Designing a helical minibinder against a Luteimonas CdiI immunity protein

The target is a CdiI immunity protein domain-containing protein from Luteimonas, and the sequence used may represent a single domain. The site consists mostly of helical surface, with its N-terminus and neighbouring loops, and two helices of a 92-residue minibinder lie against it. All structures and binding outcomes here are computed, and none has been measured.

Target sequence: MSDFPALRNFLSAYFHQDWAVEHDTPGAVVDYFVEGESALQVAQLRDEIARLLEQGLDEDELAGQVRDLGSEYDPSLDGGNYQEWLRDIEERLTA

Starting binder sequence: DEDEEEKKEKIEAKISNILFYFQAFLSNAKRIIELIIKLITVEEKVEEGENAEENEKKMKKVMKHLVRNIKNLLKSFRFLIEEIIELIALLQ

Folding the sequences together gives this model.
Amino acid sequence: MSDFPALRNFLSAYFHQDWAVEHDTPGAVVDYFVEGESALQVAQLRDEIARLLEQGLDEDELAGQVRDLGSEYDPSLDGGNYQEWLRDIEERLTA
Amino acid sequence: DEDEEEKKEKIEAKISNILFYFQAFLSNAKRIIELIIKLITVEEKVEEGENAEENEKKMKKVMKHLVRNIKNLLKSFRFLIEEIIELIALLQ
């Protein structure tokens, strides 16, 4: 089914349809996840993001996979892209 | 032999995913319990009239998080069941 359980949980549960009503920024969503989840779950999310980025997908393929994992946030609407967004999350989870 | 090793790897992955989603389910349940306790405390302060506007804002925020965590509990349970069903299919 899914090779990315932590990403699926994170994206579908935290970047849902109403995420921007609940949080001011995508970064605030990440902070909320870290505040409420175990260190093990945070580490697994970080590792899965690294693994997804290592696949060398182009932007369209990456957007498709992230959307299929349940994300309702589209970083292109804020002038970014999915690769940059995922790297920002990974760095925020590492700090 | 190679087919058996590949099947073993798939089984181990499903068990790992099951464990992950079970932990996510428990995390959401814990947060729900904490939020229910907080909601009761805030409701008591609102009924007492203490700082009514501030406590109404706090109650709305707690309620928003409670609803969200209930939705997340249901999602993690769904993902858990899906992985269990797929594991059962692999064992057949």
């Amino acid at each position: 089914m899914s090779d990315f359980p932590a990403l699926r949980n994170f994206l579908s549960a935290y970047f849902h349809q109403d995420w921007a009503v609940e949080h001011d920024t995508p970064g605030a969503v990440v902070d909320y996840f870290v505040e409420g989840e175990s260190a093990l779950q945070v580490a697994q999310l970080r590792d899965e993001i690294a693994r997804l980025l290592e696949q060398g997908l182009d932007e369209d393929e990456l957007a498709g996979q992230v959307r299929d994992l349940g994300s309702e946030y589209d970083p292109s609407l804020d002038g970014g892209n999915y690769q940059e967004w995922l790297r920002d999350i990974e760095e925020r989870l590492t700090a | 032999d190679e087919d058996e090793e590949e099947k073993k790897e798939k089984i181990e992955a499903k068990i790992s995913n099951i464990l992950f989603y079970f932990q996510a389910f428990l995390s959401n349940a814990k947060r729900i319990i904490e939020l229910i306790i907080k909601l009761i405390t805030v409701e008591e302060k609102v009924e007492e009239g203490e700082n009514a506007e501030e406590n109404e804002k706090k109650m709305k925020k707690v309620m928003k998080h409670l609803v969200r965590n209930i939705k997340n509990l249901l999602k993690s349970f769904r993902f858990l069941i899906e992985e269990i069903i797929e594991l059962i299919a692999l064992l057949q």

Each candidate carries mutations made in the template, the best design so far, and is judged against it. Mutations are always in the binder, where positions 13 to 31 belong to the first helix and 60 to 86 to the second.

Should Ala24→Glu and Arg31→Thr be made, recognition of the target is predicted to deteriorate. Glu24 hydrogen-bonds to the target's Asn9 and Gln41, which alanine only grazes, but brings its negative charge near the target's Glu37. The short Thr31 gives up arginine's contacts with target residues Tyr14, Tyr32 and Gly36. Repulsion and lost reach may both contribute.

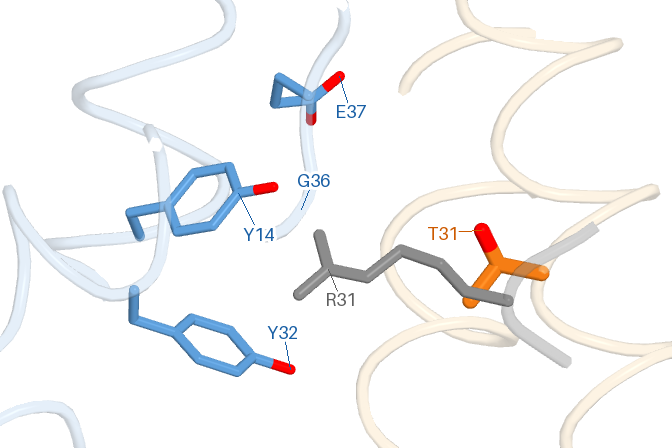
Arg31→Thr near the target's Tyr14, Tyr32 and Gly36, with the old side chain gray, the new one orange and target residues blue. These views use one predicted model apiece and draw its polar contacts as dashes; the text counts only contacts that most of the models share.

The predicted affinity of the Phe20→Ile, Ala24→Phe variant comes out ahead of the template's. Ile20 retains the target's Pro5 and Ala6 from phenylalanine's broader footprint, while Phe24 spreads across its Ala6, Asn9, Phe33, Glu37 and Gln41. In effect the aromatic ring moves one helical turn, plausibly filling space that alanine leaves empty. The binder's Gln23 also gains hydrogen bonds to the target's Gln41 and Gln44. Both mutations enter the template.

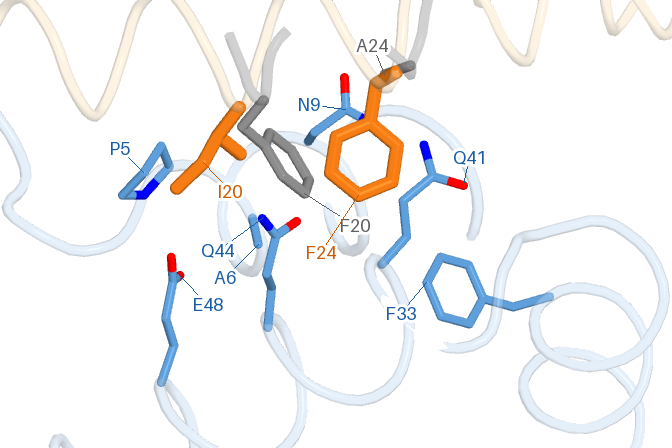
Phe20→Ile and Ala24→Phe beside the target's Pro5, Ala6, Asn9, Phe33 and Gln41.

With Arg31→Glu and Arg68→Lys, the binder is expected to hold the target far more loosely. Glu31 loses arginine's hydrogen bond to the backbone of the target's Gly36. Lys68 rests against the target's Tyr32, abandoning a hydrogen bond to its His16 and a salt bridge with its Glu22. Positive charge alone apparently does not reproduce what arginine's longer, branched side chain does.

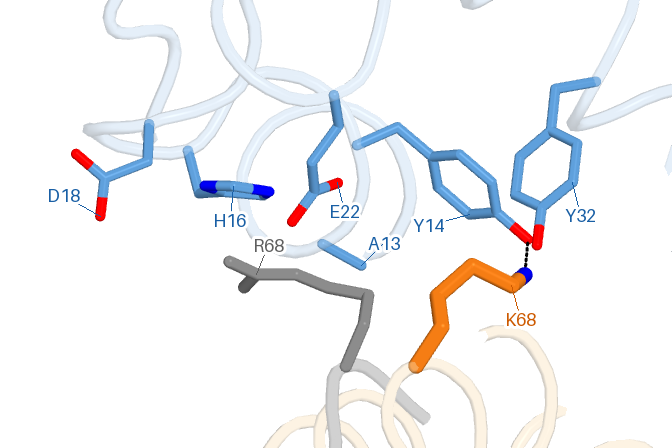
Arg68→Lys with the target's His16, Glu22 and Tyr32.

Should Ala13→Ser and Asn69→His be introduced, modelled recognition improves. Binder position 13 makes no lasting contact either way. Asn69 only brushes the target's Tyr32 in the template, whereas histidine both lies against it and hydrogen-bonds to it, as suits a polar ring. This is the likelier source of the gain, though it is not tested alone. Both mutations are kept, even as the binder's Arg31 lets go of the target's Gly36.

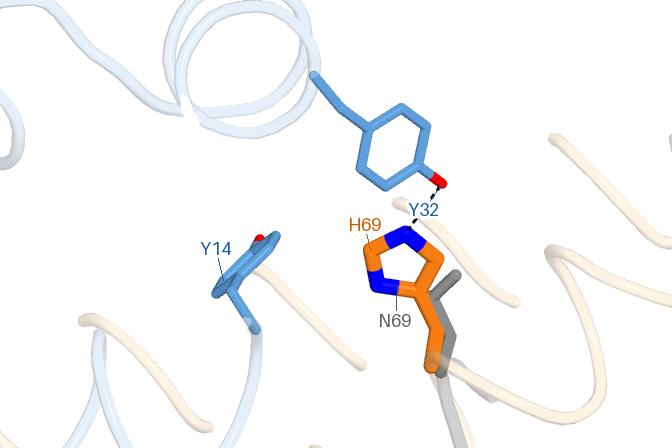
Asn69→His beside the target's Tyr14 and Tyr32.

For Asn72→Val with Ser76→Thr, computed affinity falls far behind the template's. Valine touches the target's Ala13 as asparagine does, and Thr76 forms a hydrogen bond to the target's Asn9, although the binder's Asn17 loses its bond to the backbone of the target's Ser2. These small changes hardly explain so large a drop. Both new residues are β-branched and may sit poorly in a helix.

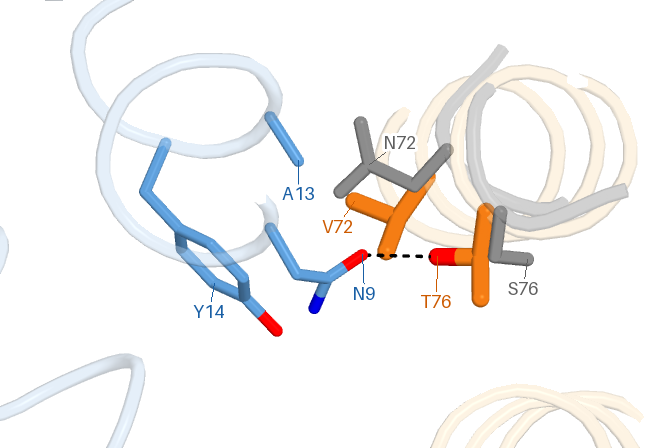
Asn72→Val and Ser76→Thr facing the target's Asn9, Ala13 and Tyr14.

Once Lys64→Asn and Arg68→Ala are in place, predicted binding is much weaker. Lys64 has only a marginal contact with the target's Glu22 to lose. Alanine at 68, however, can supply neither the salt bridge to Glu22 nor the hydrogen bond to the target's His16, so this truncation probably carries most of the cost.

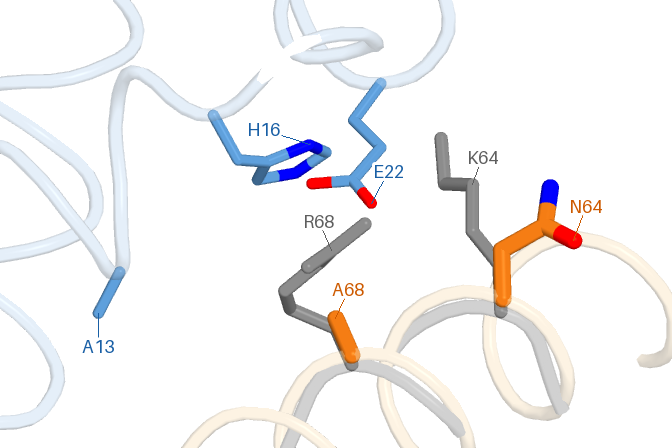
Arg68→Ala and Lys64→Asn near the target's His16 and Glu22.

If Arg68→Asp and Glu82→Met are made, recognition is expected to deteriorate sharply. Asp68 hydrogen-bonds to the target's Tyr32 but sets a negative charge near its Glu22, turning attraction into likely repulsion. Met82 forfeits glutamate's salt bridge with the target's Arg8. The binder's Phe24 also slips from the target's Phe33 and Glu37, so the damage extends to both helices.

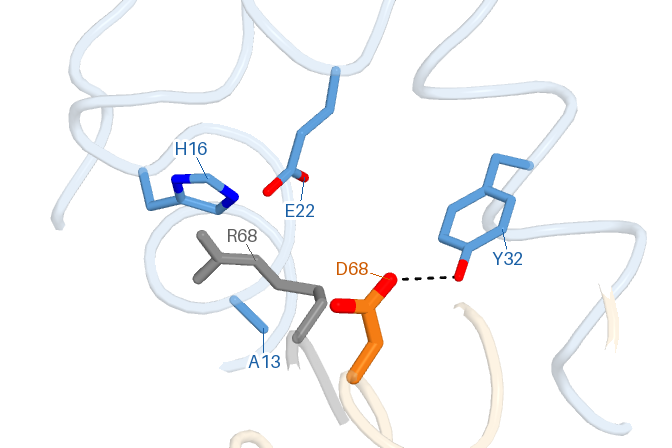
Arg68→Asp with the target's His16, Glu22 and Tyr32.

The modelled affinity of the Phe24→Met, Lys75→His variant comes out far behind. Methionine still meets the target's Ala6, Asn9 and Gln41 but misses Phe33 and Glu37, suggesting that a flexible chain fills this space less well than a phenyl ring. His75 touches the target's Ala13 in place of lysine's hydrogen bond to the Ser12 backbone. The bond between the binder's His69 and the target's Tyr32 disappears too.

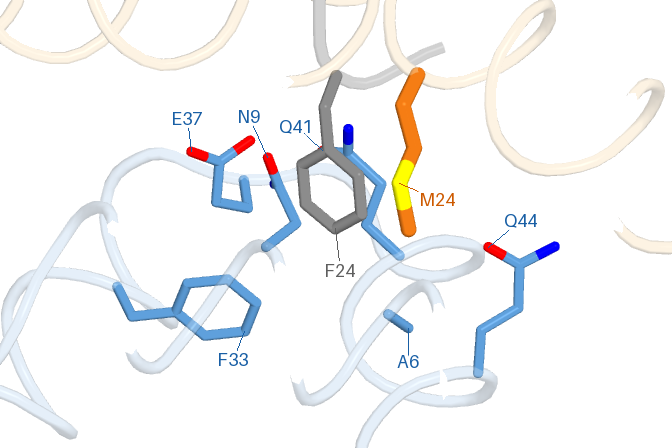
Phe24→Met among the target's Ala6, Asn9, Phe33, Glu37 and Gln41.

With Gln23→Gly and His65→Val, the binder is predicted to bind more tightly. Gln23's hydrogen bonds to the target's Gln41 and Gln44 vanish, as does His65's to the target's Tyr32, and the replacements make only glancing contact. Meanwhile the backbone of the binder's Ile20 gains a hydrogen bond to Gln41. Removing bulk may let the first helix settle better, but the contacts do not fully explain the gain. Both mutations join the template.

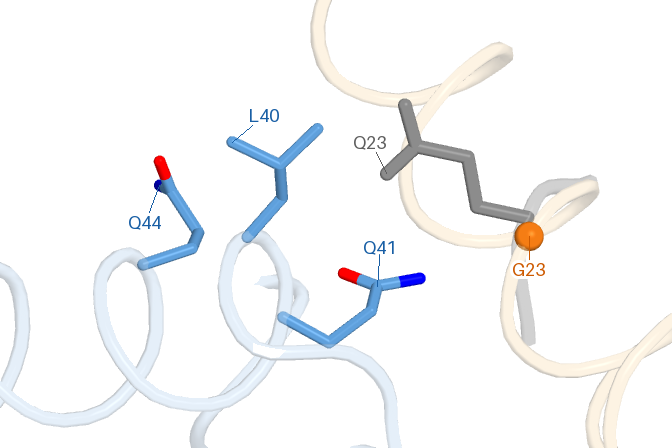
Gln23→Gly opposite the target's Leu40, Gln41 and Gln44.

Should Tyr21→Asp and Phe79→Trp be made, computed recognition deteriorates greatly. Asp21 trades tyrosine's contact with the target's Pro5 for a salt bridge to its Arg8 and a hydrogen bond to its Asn9. Trp79 extends from Arg8, phenylalanine's partner, to Asn9. The binder also repositions on the target: Arg68 loses its bonds to the target's His16 and Glu22, and His69 its bond to Tyr32. The new interactions seem a poor exchange for that arrangement.

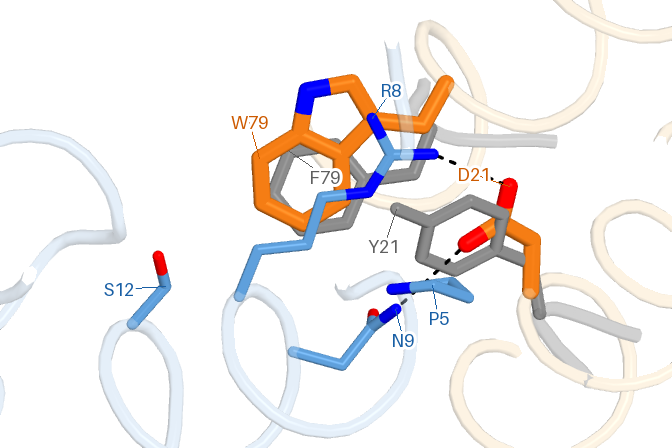
Tyr21→Asp and Phe79→Trp near the target's Pro5, Arg8 and Asn9.

The Asn72→His, Phe79→Trp candidate lies far behind the template in predicted affinity. His72 preserves asparagine's contact with the target's Ala13, including a hydrogen bond to its backbone that is present in this template. Trp79 again spans the target's Arg8 and Asn9, while the binder's Lys75, one turn away, detaches from the target's Ser12. The larger rings may crowd this stretch of the second helix.

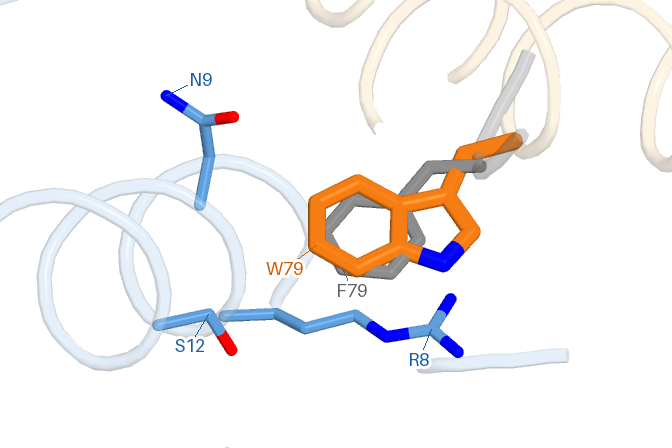
Phe79→Trp beside the target's Arg8, Asn9 and Ser12.

Once Lys60→Ile and Arg68→Tyr are introduced, the binder is expected to bind much more loosely. Position 60 stays clear of the target with either residue. Tyr68 lies against the target's Ala13 and His16 and hydrogen-bonds to the backbone of its Ala13 and Tyr14. Being neutral, it cannot form the salt bridge with the target's Glu22, the most evident reason for the decline.

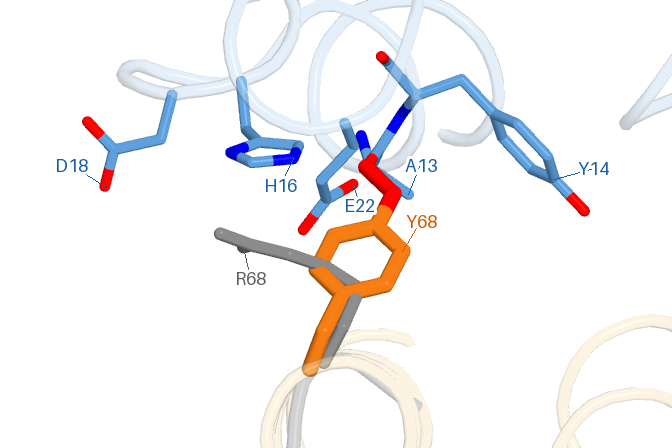
Arg68→Tyr with the target's Ala13, Tyr14, His16 and Glu22.

When Arg68→Tyr is combined with Phe79→Trp, modelled recognition deteriorates. Tyrosine here lies along the target's His16 and Asp18, hydrogen-bonding to the latter, and tryptophan covers its Arg8 and Asn9. The salt bridges from binder position 68 to Glu22 and from the binder's Glu82 to Arg8 are both gone. The decline is milder than when either mutation has other partners, perhaps because the binder's Arg31 gains bonds to the target's Tyr14 and Tyr32.

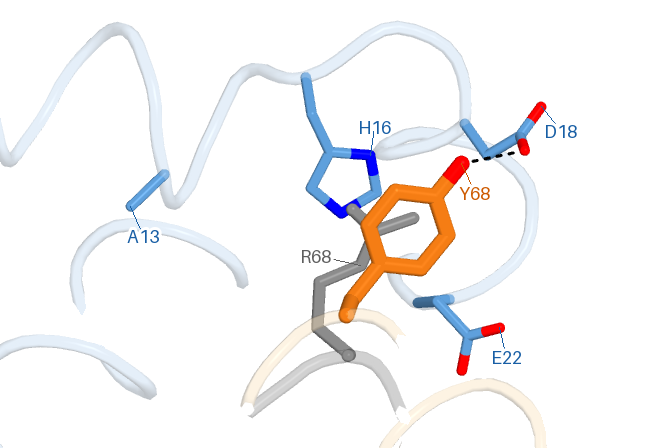
Arg68→Tyr near the target's His16, Asp18 and Glu22.

The computed affinity of the Lys64→Val, Arg68→Tyr variant comes out far behind. Val64 just reaches the target's Val21, where lysine makes no persistent contact. Tyr68 again leans on the target's His16 and bonds to its Asp18 without pairing with Glu22. Tyrosine thus finds partners readily, yet none appears to replace arginine's.

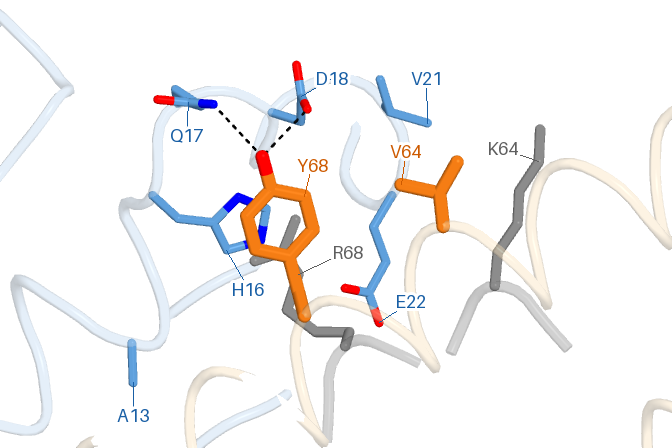
Arg68→Tyr and Lys64→Val near the target's His16, Asp18, Val21 and Glu22.

With Phe24→Tyr and Ser27→Arg, predicted binding becomes much looser. Arg27 replaces serine's hydrogen bond to the target's Glu37 with a salt bridge and also bonds to the backbone of its Gly36. Yet Tyr24 loses phenylalanine's contacts with the target's Phe33 and Glu37, and the binder's Ile20 loses its backbone bond to Gln41. The added hydroxyl, the bulky arginine, or both may unseat the ring.

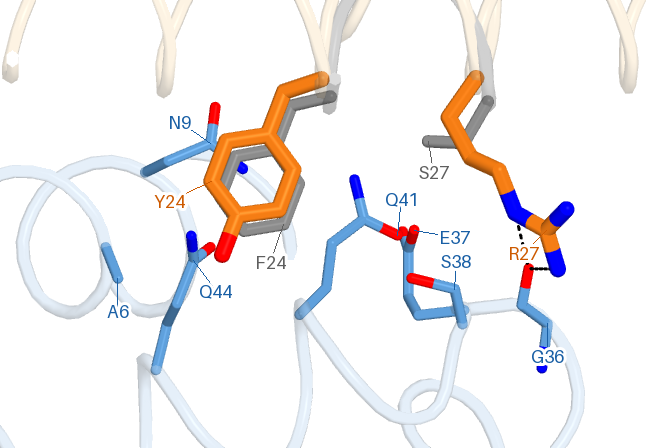
Phe24→Tyr and Ser27→Arg with the target's Asn9, Gly36, Glu37 and Gln41.

Should Tyr21→Val and Arg68→Asn be made, recognition is predicted to decline. Valine only skims the target's Pro5, on which tyrosine rests, and the binder's Ile20 loses that proline as well. Asn68 keeps contact with the target's His16 and hydrogen-bonds to its Asp18 and Glu22. These neutral bonds may partly compensate for the missing salt bridge.

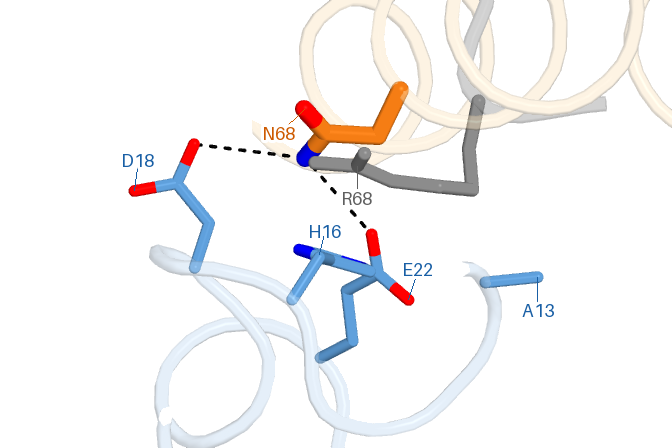
Arg68→Asn beside the target's His16, Asp18 and Glu22.

For Tyr21→Leu with Phe79→Gln, expected affinity comes out far behind the template's. Leucine, like valine, makes scant contact with the target's Pro5, and Ile20 again parts from it. Gln79 stays against the target's Arg8 and adds a hydrogen bond to its Asn9, but the binder's Glu82 loses its salt bridge to Arg8. Flat aromatic faces plausibly suit both the proline ring and the arginine side chain better.

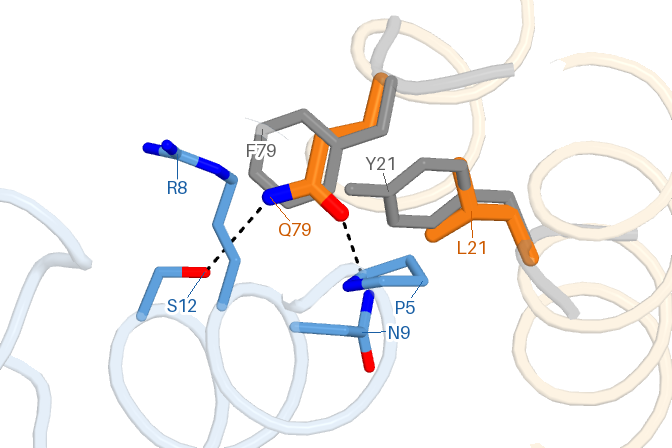
Phe79→Gln and Tyr21→Leu near the target's Pro5, Arg8 and Asn9.

The best design overall carries Ala13→Ser, Phe20→Ile, Gln23→Gly, Ala24→Phe, His65→Val and Asn69→His. It is predicted to bind far better than the starting design, with a confidently modelled interface.

Final binder sequence: DEDEEEKKEKIESKISNILIYFGFFLSNAKRIIELIIKLITVEEKVEEGENAEENEKKMKKVMKVLVRHIKNLLKSFRFLIEEIIELIALLQ

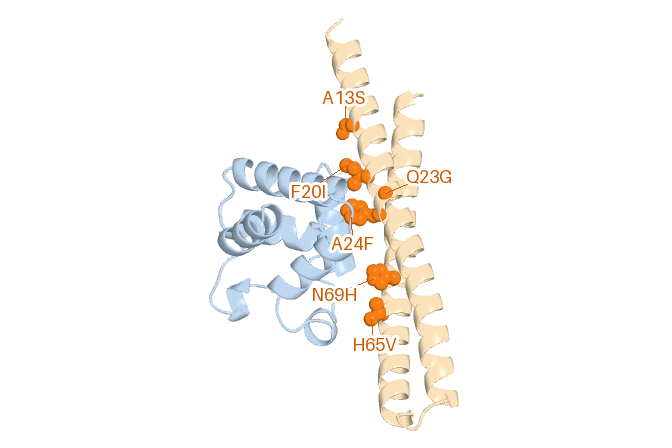
The whole final complex, with the target pale blue, the binder pale orange and side chains that differ from the start as orange spheres.

Because mutations come in pairs, preferences at single positions remain inferences. On the binder's first helix, the predictions favor Phe24 reaching the target's Phe33 and Glu37, with the smaller hydrophobic Ile20 and the aromatic Tyr21 covering its Pro5. Glycine suffices at 23, and a small polar Ser27 serves the target's Glu37. On the second helix, they favor Arg68 joining the target's His16 and Glu22, His69 against its Tyr32, and Phe79 and Glu82 engaging its Arg8. Target backbone atoms take hydrogen bonds from the binder's polar Asn17, Asn72 and Lys75, while the long Arg31 reaches the target's Tyr32.

The predictions disfavor every tested replacement of Arg68, Phe24, Tyr21 or Phe79, as well as acidic side chains near the target's Glu22 or Glu37 and paired β-branched residues at 72 and 76. Extra hydrogen bonds, particularly to the target's Asn9, do not by themselves signal better predicted binding. What the models favor is well-seated rings and preserved salt bridges.